The target was beta-soluble NSF attachment protein from a percomorph fish, possibly a single domain of it. The site lay mainly on helices near the C-terminus, where nonpolar side chains were flanked by charged ones. The binder was an antibody Fv with a heavy chain (HC) and a light chain (LC).

Target: MGRFTIAAKHHITIAEIYESELVDIEKVAMSTMDNPLLKYNAKEYFFKASLCHFIVDELNAKLAIEKYEEMFPAFTDSRELKLLKKLLEAHEEQNSEAFTEAVKEFDSVSRLDQWLTTMLLRIKKTIQGDAGDLK

Starting design: VH: EVQLQQSGPELVKPGASVKISCKASGYTFTDYEMHWVKQSHGKSLEWVGYTFPFLDRTGYNQKFKSKATLTLDNSSRTAYMELRSLTSEDSAVYYCVRGGNKDEIPNEMYWGQGTTLTVSS VL: DIKMTQSPSSMYASLGERVTITCKASQGISNYLSWFQQKPGKSPKTLIYRASNLGDGVPSRFSGSGSGQDYSLTISSLEYEDMGIYYCLQENNYPRTFGAGTKLELK

The predicted pose of the binder on its target:
């Protein structure tokens, strides 16, 4: 995970870093969704996998979400997928304020863990016109 | 360039309240935590708490939980600290500090110029 | 609360001298330690973050080292402008806690 320590270094390697993590997350999601005792946790793993696709680009996220809904139909009604759809819309519109408001609303009901918080902030920073310190 | 502009010095009577502001510029306000630090006369530094605009989270040092209220106004990129029921022990210089959570890089701290609070009877 | 024990509380040093200031945490803090300098009447300025990373615009004569509970700030060759008070801060746990400071004065 030290490979994620500086955002400015990610222009070549960020997709490579998340590809390995994505494989592991998808494996856990698939095994979890088939387990009646653990299936509640599957939606969180599909959420994390979707964010790994999202950091690559919006189309990757949309395609992954369609695949995950087919594999795990309960994902369709999840709070996690509803958030992903809001985030995709905000990101496509280059609306960092709408992105942030959607994340805050989700967090106020179910607290986001540190991995999710870091990933969502990194995705927000990819919004077109992300000036960092100039805003 | 990161800049944190704090409100000016305050001279107040015991029992009053004061609200100190910290206006941020030179960075994306929502991406970093804002911390507050008390420096008592001499050298003593104490962390008061933080706000995180991205998630609208607030955390306090237990010592200050009944004394301080930390708030944000994202539209003006301003953080606030309200101190209530003031006593002479609250007389200090108060700093806002832009930092990140421990997992954000870079997480270098940037300090405001300080706000001197004097509580005298 | 993590107690930060900073040593020495004050010291005198000559120009060009190598200076070392230490902080010991009451438990491991995984390199989440910052060093900063405060000159009289001024706000603090960050020197080192994450134990060993040099802050923006900070001269290379400053360096940080350490791990676990034990951390050091080193000035390789003291300059006149380095006079002031130096503090450490741990950022591993809430509440964040500071060392008591080291006053550095010219001999």
């Amino acid at each position: 995970m030290g490979r994620f320590t500086i955002a400015a270094k990610h222009h070549i390697t960020i997709a490579e870093i998340y590809e390995s993590e994505l494989v592991d997350i998808e494996k856990v999601a698939m095994s979890t969704m088939d387990n009646p005792l653990l299936k509640y946790n599957a939606k969180e793993y599909f959420f994390k996998a979707s964010l790994c696709h999202f950091i690559v680009d919006e189309l990757n996220a949309k395609l992954a979400i369609e695949k995950y809904e087919e594999m795990f139909p309960a994902f369709t009604d999840s709070r996690e997928l509803k958030l992903l759809k809001k985030l995709l819309e905000a990101h496509e519109e280059q609306n960092s304020e709408a992105f942030t408001e959607a994340v805050k609303e989700f967090d106020s009901v179910s607290r986001l863990d540190q991995w999710l918080t870091t990933m969502l902030l990194r995705i927000k920073k990819t919004i077109q016109g992300d000036a960092g310190d100039l805003k | 360039e990161v800049q944190l502009q704090q409100s000016g010095p305050e001279l107040v009577k015991p029992g009053a309240s004061v609200k100190i502001s910290c206006k941020a510029s030179g960075y994306t306000f929502t991406d970093y935590e804002m911390h507050w630090v008390k420096q008592s006369h001499g050298k003593s530094l104490e962390w008061v708490g933080y706000t995180f605009p991205f998630l609208d989270r607030t955390g306090y040092n237990q010592k200050f939980k009944s004394k301080a209220t930390l708030t944000l106004d994202n539209s003006s990129r301003t953080a606030y600290m309200e101190l209530r029921s003031l006593t002479s022990e609250d007389s200090a210089v108060y700093y806002c500090v832009r930092g990140g959570n421990k997992d954000e890089i870079p997480n270098e701290m940037y300090w405001g110029q300080g706000t001197t609070l004097t509580v005298s009877s | 609360d993590i107690k930060m024990t900073q040593s020495p509380s004050s010291m005198y040093a000559s120009l060009g001298e190598r200076v070392t200031i230490t902080c010991k945490a009451s438990q491991g803090i995984s390199n989440y330690l910052s060093w900063f300098q405060q000159k009289p009447g001024k706000s603090p300025k960050t020197l080192i973050y994450r134990a060993s990373n040099l802050g923006d615009g900070v001269p290379s004569r400053f360096s940080g080292s350490g791990s676990g509970q034990d951390y050091s700030l080193t000035i390789s060759s003291l300059e006149y402008e380095d006079m002031g008070i130096y503090y450490c801060l741990q950022e591993n746990n809430y509440p964040r806690t500071f060392g008591a400071g080291t006053k550095l004065e010219l001999k």

All structures were modeled, so every effect on binding is a prediction, not a measurement. Numbering is sequential along each chain, and residues without a chain label belong to the target.

HC F54D replaced a CDR-H2 phenylalanine that lay against Thr100, Val103, Thr117, Leu120 and Leu121. Predicted affinity was much lower than for the starting design. No reliable binding pose emerged, probably because a small, charged side chain cannot cover this largely nonpolar patch.

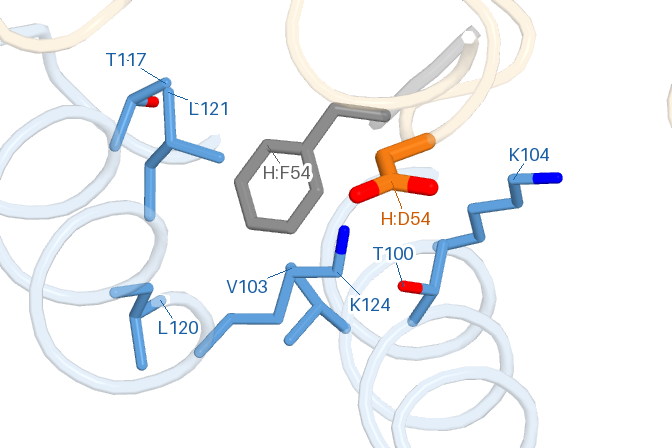
HC F54D overlaid on the earlier pose near Val103, Leu120 and Leu121, with the old side chain gray, the new one orange and target residues blue. In every panel, a dashed line is a polar contact in that particular model; the text counts only contacts that most of the models share.

HC G26S/L55R/N101G changed a glycine that grazed Asp133 and Leu134, a leucine resting on Asp107 and Thr117, and an asparagine against Gln114. The result was a large predicted loss. The complex could not be modeled with confidence, and the three effects could not be separated.

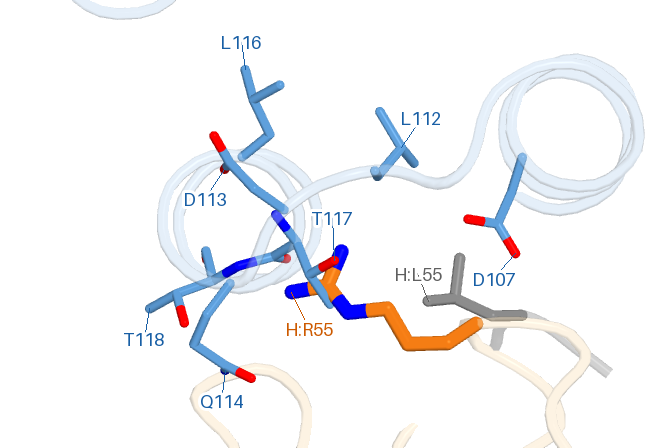
HC L55R overlaid on the earlier pose near Asp107, Gln114 and Thr117.

HC L55F altered only the leucine on Asp107 and Thr117. It was predicted to weaken binding. The pose became uncertain, suggesting that a rigid ring fitted poorly in the leucine's space.

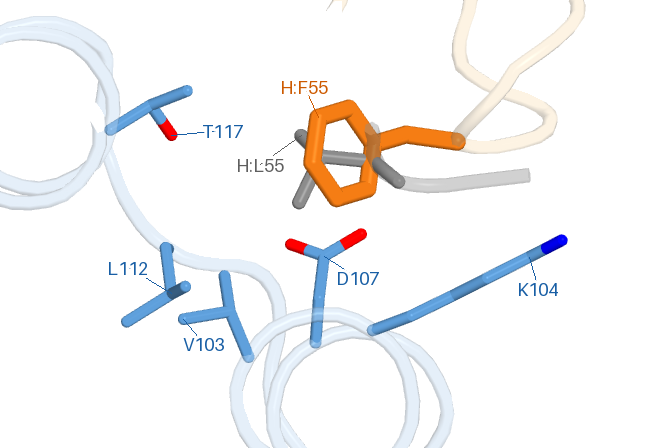
HC L55F beside Val103, Asp107 and Thr117.

HC F54M exchanged the ring on the Val103, Leu120 and Leu121 patch for a flexible nonpolar chain. The predicted effect was negative. In a shifted pose, methionine touched Val103, Leu121 and Lys124 but not Thr100, Thr117 or Leu120, while the HC Asp103 backbone gained a hydrogen bond to Arg122. Shape therefore seemed to matter here as well as hydrophobicity.

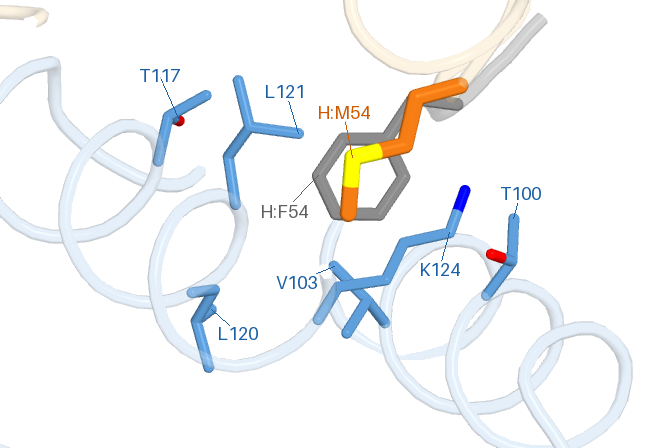
HC F54M among Val103, Leu120, Leu121 and Lys124.

HC N101F replaced the CDR-H3 asparagine that contacted Gln114. Predicted affinity was higher, and this mutant became the best design so far. The ring kept Gln114 and also reached Thr118, although HC Asp103 no longer rested on Gln114. Covering more of the helix with a nonpolar group probably explained the gain.

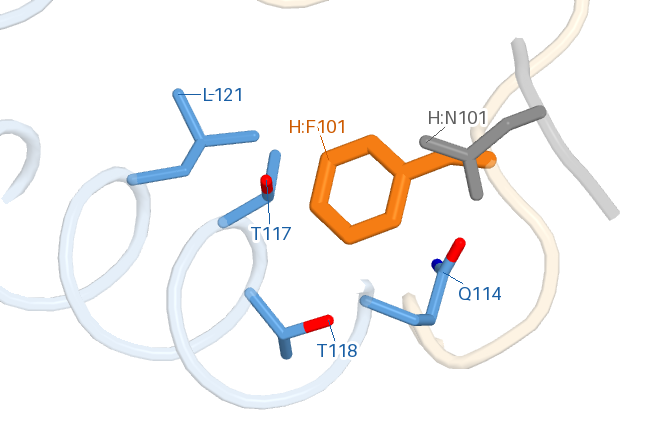
HC N101F near Gln114 and Thr118.

On that background, HC Y27K/Y32H/D103G changed tyrosines that brushed Asp133 and Lys125, respectively, and an aspartate whose backbone now hydrogen-bonded to Arg122. Predicted affinity fell sharply. The pose moved, neither the lysine nor the histidine held a lasting contact, and the glycine only skimmed Thr118. Altered loop shapes may have been responsible, but no single mutation could be blamed.

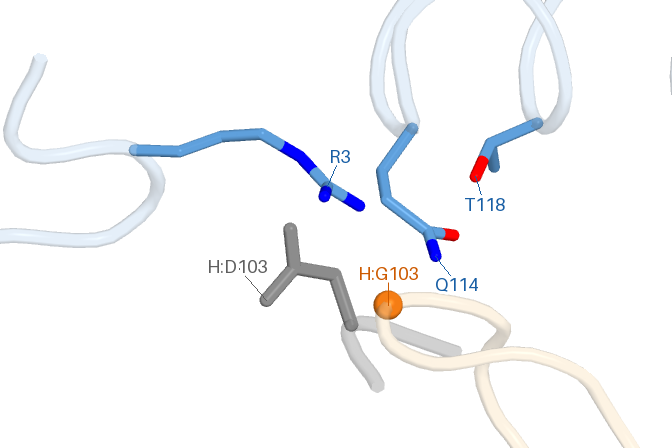
HC D103G with Arg3, Gln114 and Thr118.

HC F101E put an acid in place of the ring lying on Gln114 and Thr118. This gave a predicted loss. Glutamate formed a salt bridge with Lys125, and HC Asp103 formed one with Arg122, but these charge pairs apparently did not repay the lost packing.

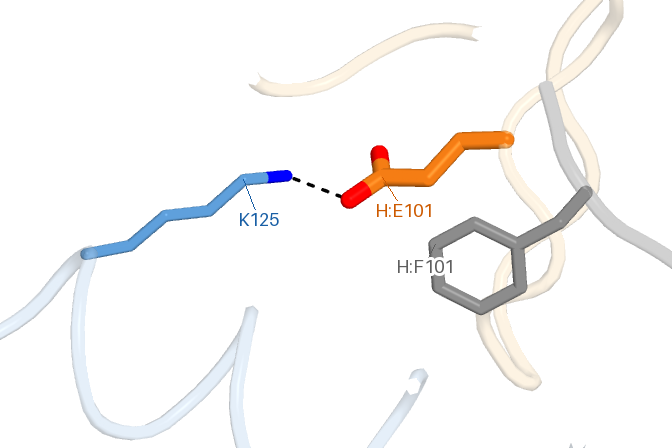
HC F101E near Lys125, with the old binder overlaid on the new pose.

HC R57Y replaced an arginine that formed a salt bridge with Asp107 and lay against Arg111 despite their like charges. Predicted affinity was lower. Tyrosine touched both residues and hydrogen-bonded to Asp107, while HC Leu55 gained contact with Val103 and HC Asp103 a hydrogen bond to Gln114. A neutral hydrogen bond seemed an inadequate substitute for the salt bridge.

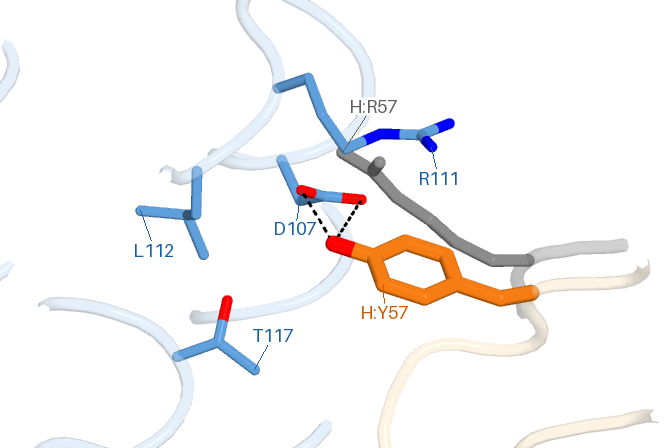
HC R57Y beside Asp107 and Arg111.

HC R57E reversed the charge of the same arginine, between Asp107 and Arg111. The predicted effect was strongly negative. The model found no dependable pose, and repulsion from Asp107 probably outweighed any attraction to Arg111.

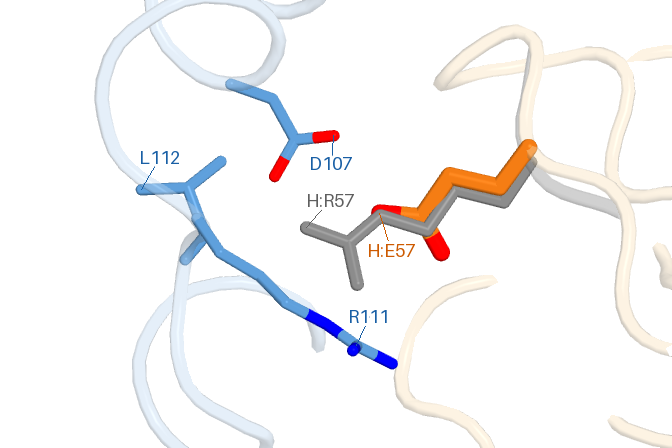
HC R57E overlaid on the earlier pose near Asp107, Arg111 and Leu112.

HC G26W/L55F/R57D changed the glycine at the edge of Asp133, the leucine on Asp107 and Thr117, and the arginine paired with Asp107. It was predicted to weaken binding greatly. The uncertain pose that resulted was consistent with the earlier HC L55F and HC R57E mutants, and the tryptophan's role remained unknown.

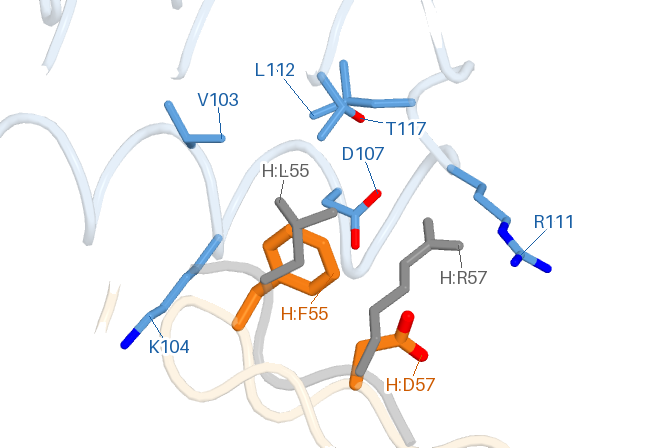
HC L55F/R57D overlaid on the earlier pose near Asp107, Arg111 and Thr117.

HC F29K replaced a CDR-H1 phenylalanine with no persistent target contact. A large predicted loss followed. The binder could no longer be placed reliably, which direct contacts did not explain. Phenylalanine at this position commonly points into the antibody core, so lysine may have unsettled the loop.

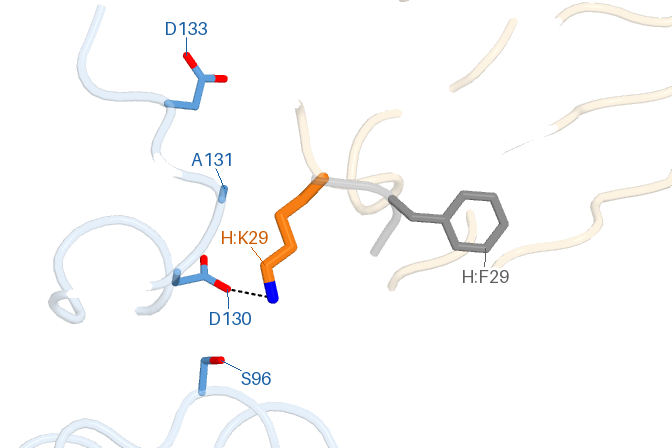
HC F29K with Ser96, Asp130 and Asp133.

HC L55I swapped the leucine on Asp107 and Thr117 for its isomer. The predicted effect was negative. Isoleucine kept Asp107 but lost Thr117, perhaps because branching nearer the backbone changed its reach.

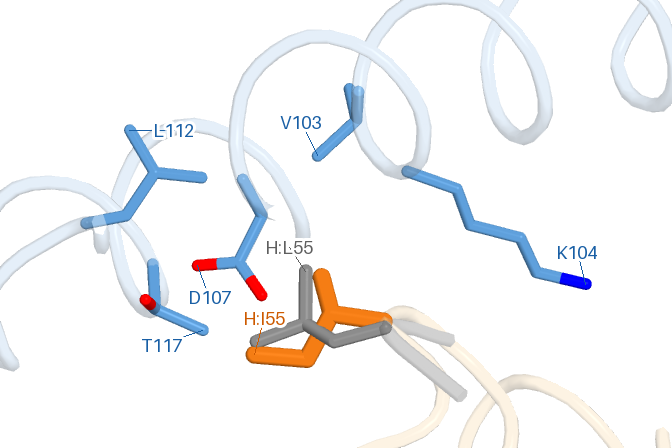
HC L55I beside Asp107 and Thr117.

HC Y50F/D56G/F101V changed a tyrosine with no stable target contact, an aspartate salt-bridged to Lys104, and the ring on Gln114 and Thr118. The combination was predicted to strengthen binding and became the best design so far. HC Phe50 made no stable contact either, HC Gly56 only grazed Lys104, and HC Val101 sat on Thr118 and Leu121. HC Phe52 gained contact with Thr117, and the HC Lys102 backbone hydrogen-bonded to Thr118. HC Phe54 traded Thr100 and Thr117 for Phe99, and HC Asp31 lost its packing on Lys125. The loops may have settled more favorably on the helices, but the gain could not be assigned to one mutation.

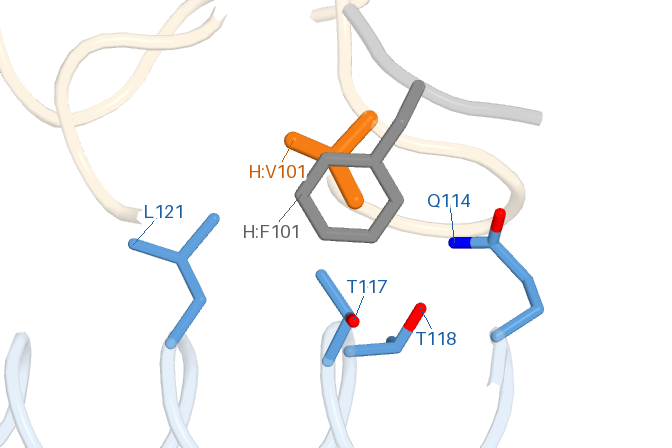
HC F101V near Gln114, Thr118 and Leu121.

In this new design, HC I105L replaced an isoleucine whose backbone hydrogen-bonded to Lys125. It gave a predicted gain and was carried forward. Leucine made only faint contact with Arg3, Phe4 and Lys125, and HC Phe52 lost Thr117, so the contacts did not account for the improvement.

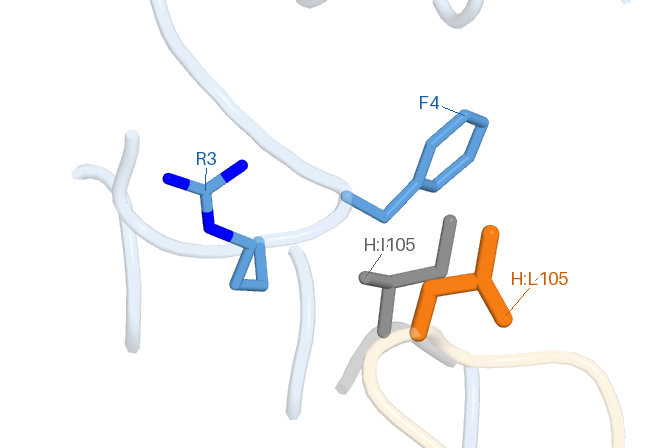
HC I105L near Arg3 and Phe4.

HC Y27P replaced the tyrosine that lightly touched Asp133 and Leu134. Predicted affinity was far lower than for the best design so far. Proline still brushed Asp133, but HC Lys102 lost its contact with Gln114 and its backbone hydrogen bond to Thr118. Removing the ring or constraining the backbone may have disturbed CDR-H1 and, through it, CDR-H3.

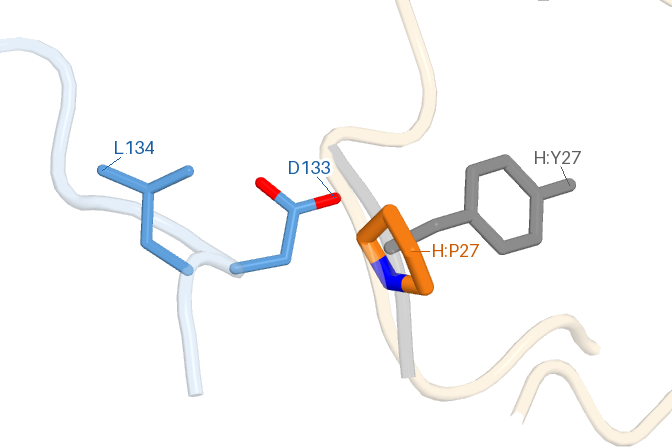
HC Y27P beside Asp133 and Leu134.

HC D31T/L55F/R57K changed an aspartate that touched Leu121 and paired with Lys124 near the like-charged Asp130, the leucine on Asp107 and Thr117, and the arginine that bridged to Asp107 and hydrogen-bonded to the Leu112 backbone. The predicted loss was large. No trustworthy pose remained, although lysine preserved the positive charge. HC L55F had been unfavorable alone, so the cost of the other two mutations was unclear.

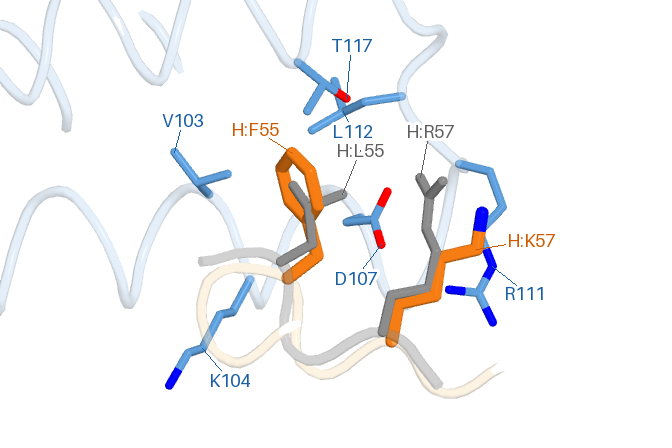
HC L55F/R57K overlaid on the earlier pose near Asp107, Arg111, Leu112 and Thr117.

The best design overall carried HC Y50F/D56G/N101V/I105L, with the LC unchanged. Its interface was modeled with confidence, and its predicted affinity was much higher than that of the starting design.

Final design: VH: EVQLQQSGPELVKPGASVKISCKASGYTFTDYEMHWVKQSHGKSLEWVGFTFPFLGRTGYNQKFKSKATLTLDNSSRTAYMELRSLTSEDSAVYYCVRGGVKDELPNEMYWGQGTTLTVSS VL: DIKMTQSPSSMYASLGERVTITCKASQGISNYLSWFQQKPGKSPKTLIYRASNLGDGVPSRFSGSGSGQDYSLTISSLEYEDMGIYYCLQENNYPRTFGAGTKLELK

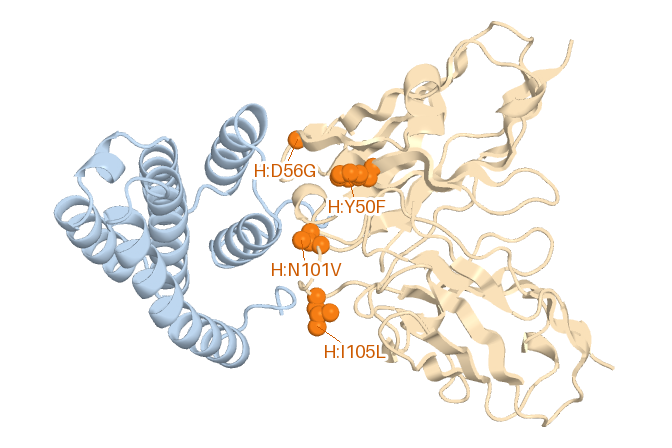
The whole final complex, with the target pale blue, the binder pale orange and side chains that differ from the start as orange spheres.

For this target, the predictions favored an aromatic ring at HC 54 over Phe99, Val103, Leu120 and Leu121, leucine at HC 55 against Asp107 and Thr117, and arginine at HC 57 paired with Asp107. They also favored a nonpolar side chain at HC 101, near Thr118 and Leu121, and leucine over isoleucine at HC 105. Polar contacts surrounded this core in the final model: HC Thr30 and HC Asp31 engaged Lys124, HC Glu104 paired with Arg122 and Lys125, and the backbones of HC Lys102 and HC Asp103 bonded to Thr118 and Arg122, respectively. The salt bridge to Lys104 appeared dispensable, at least alongside other mutations.

The predictions argued against acids at HC 54, 57 and 101, and against even conservative replacements of HC Phe54 or HC Leu55. They also favored keeping HC Tyr27 and HC Phe29, which had little or no target contact but may have held CDR-H1 in shape.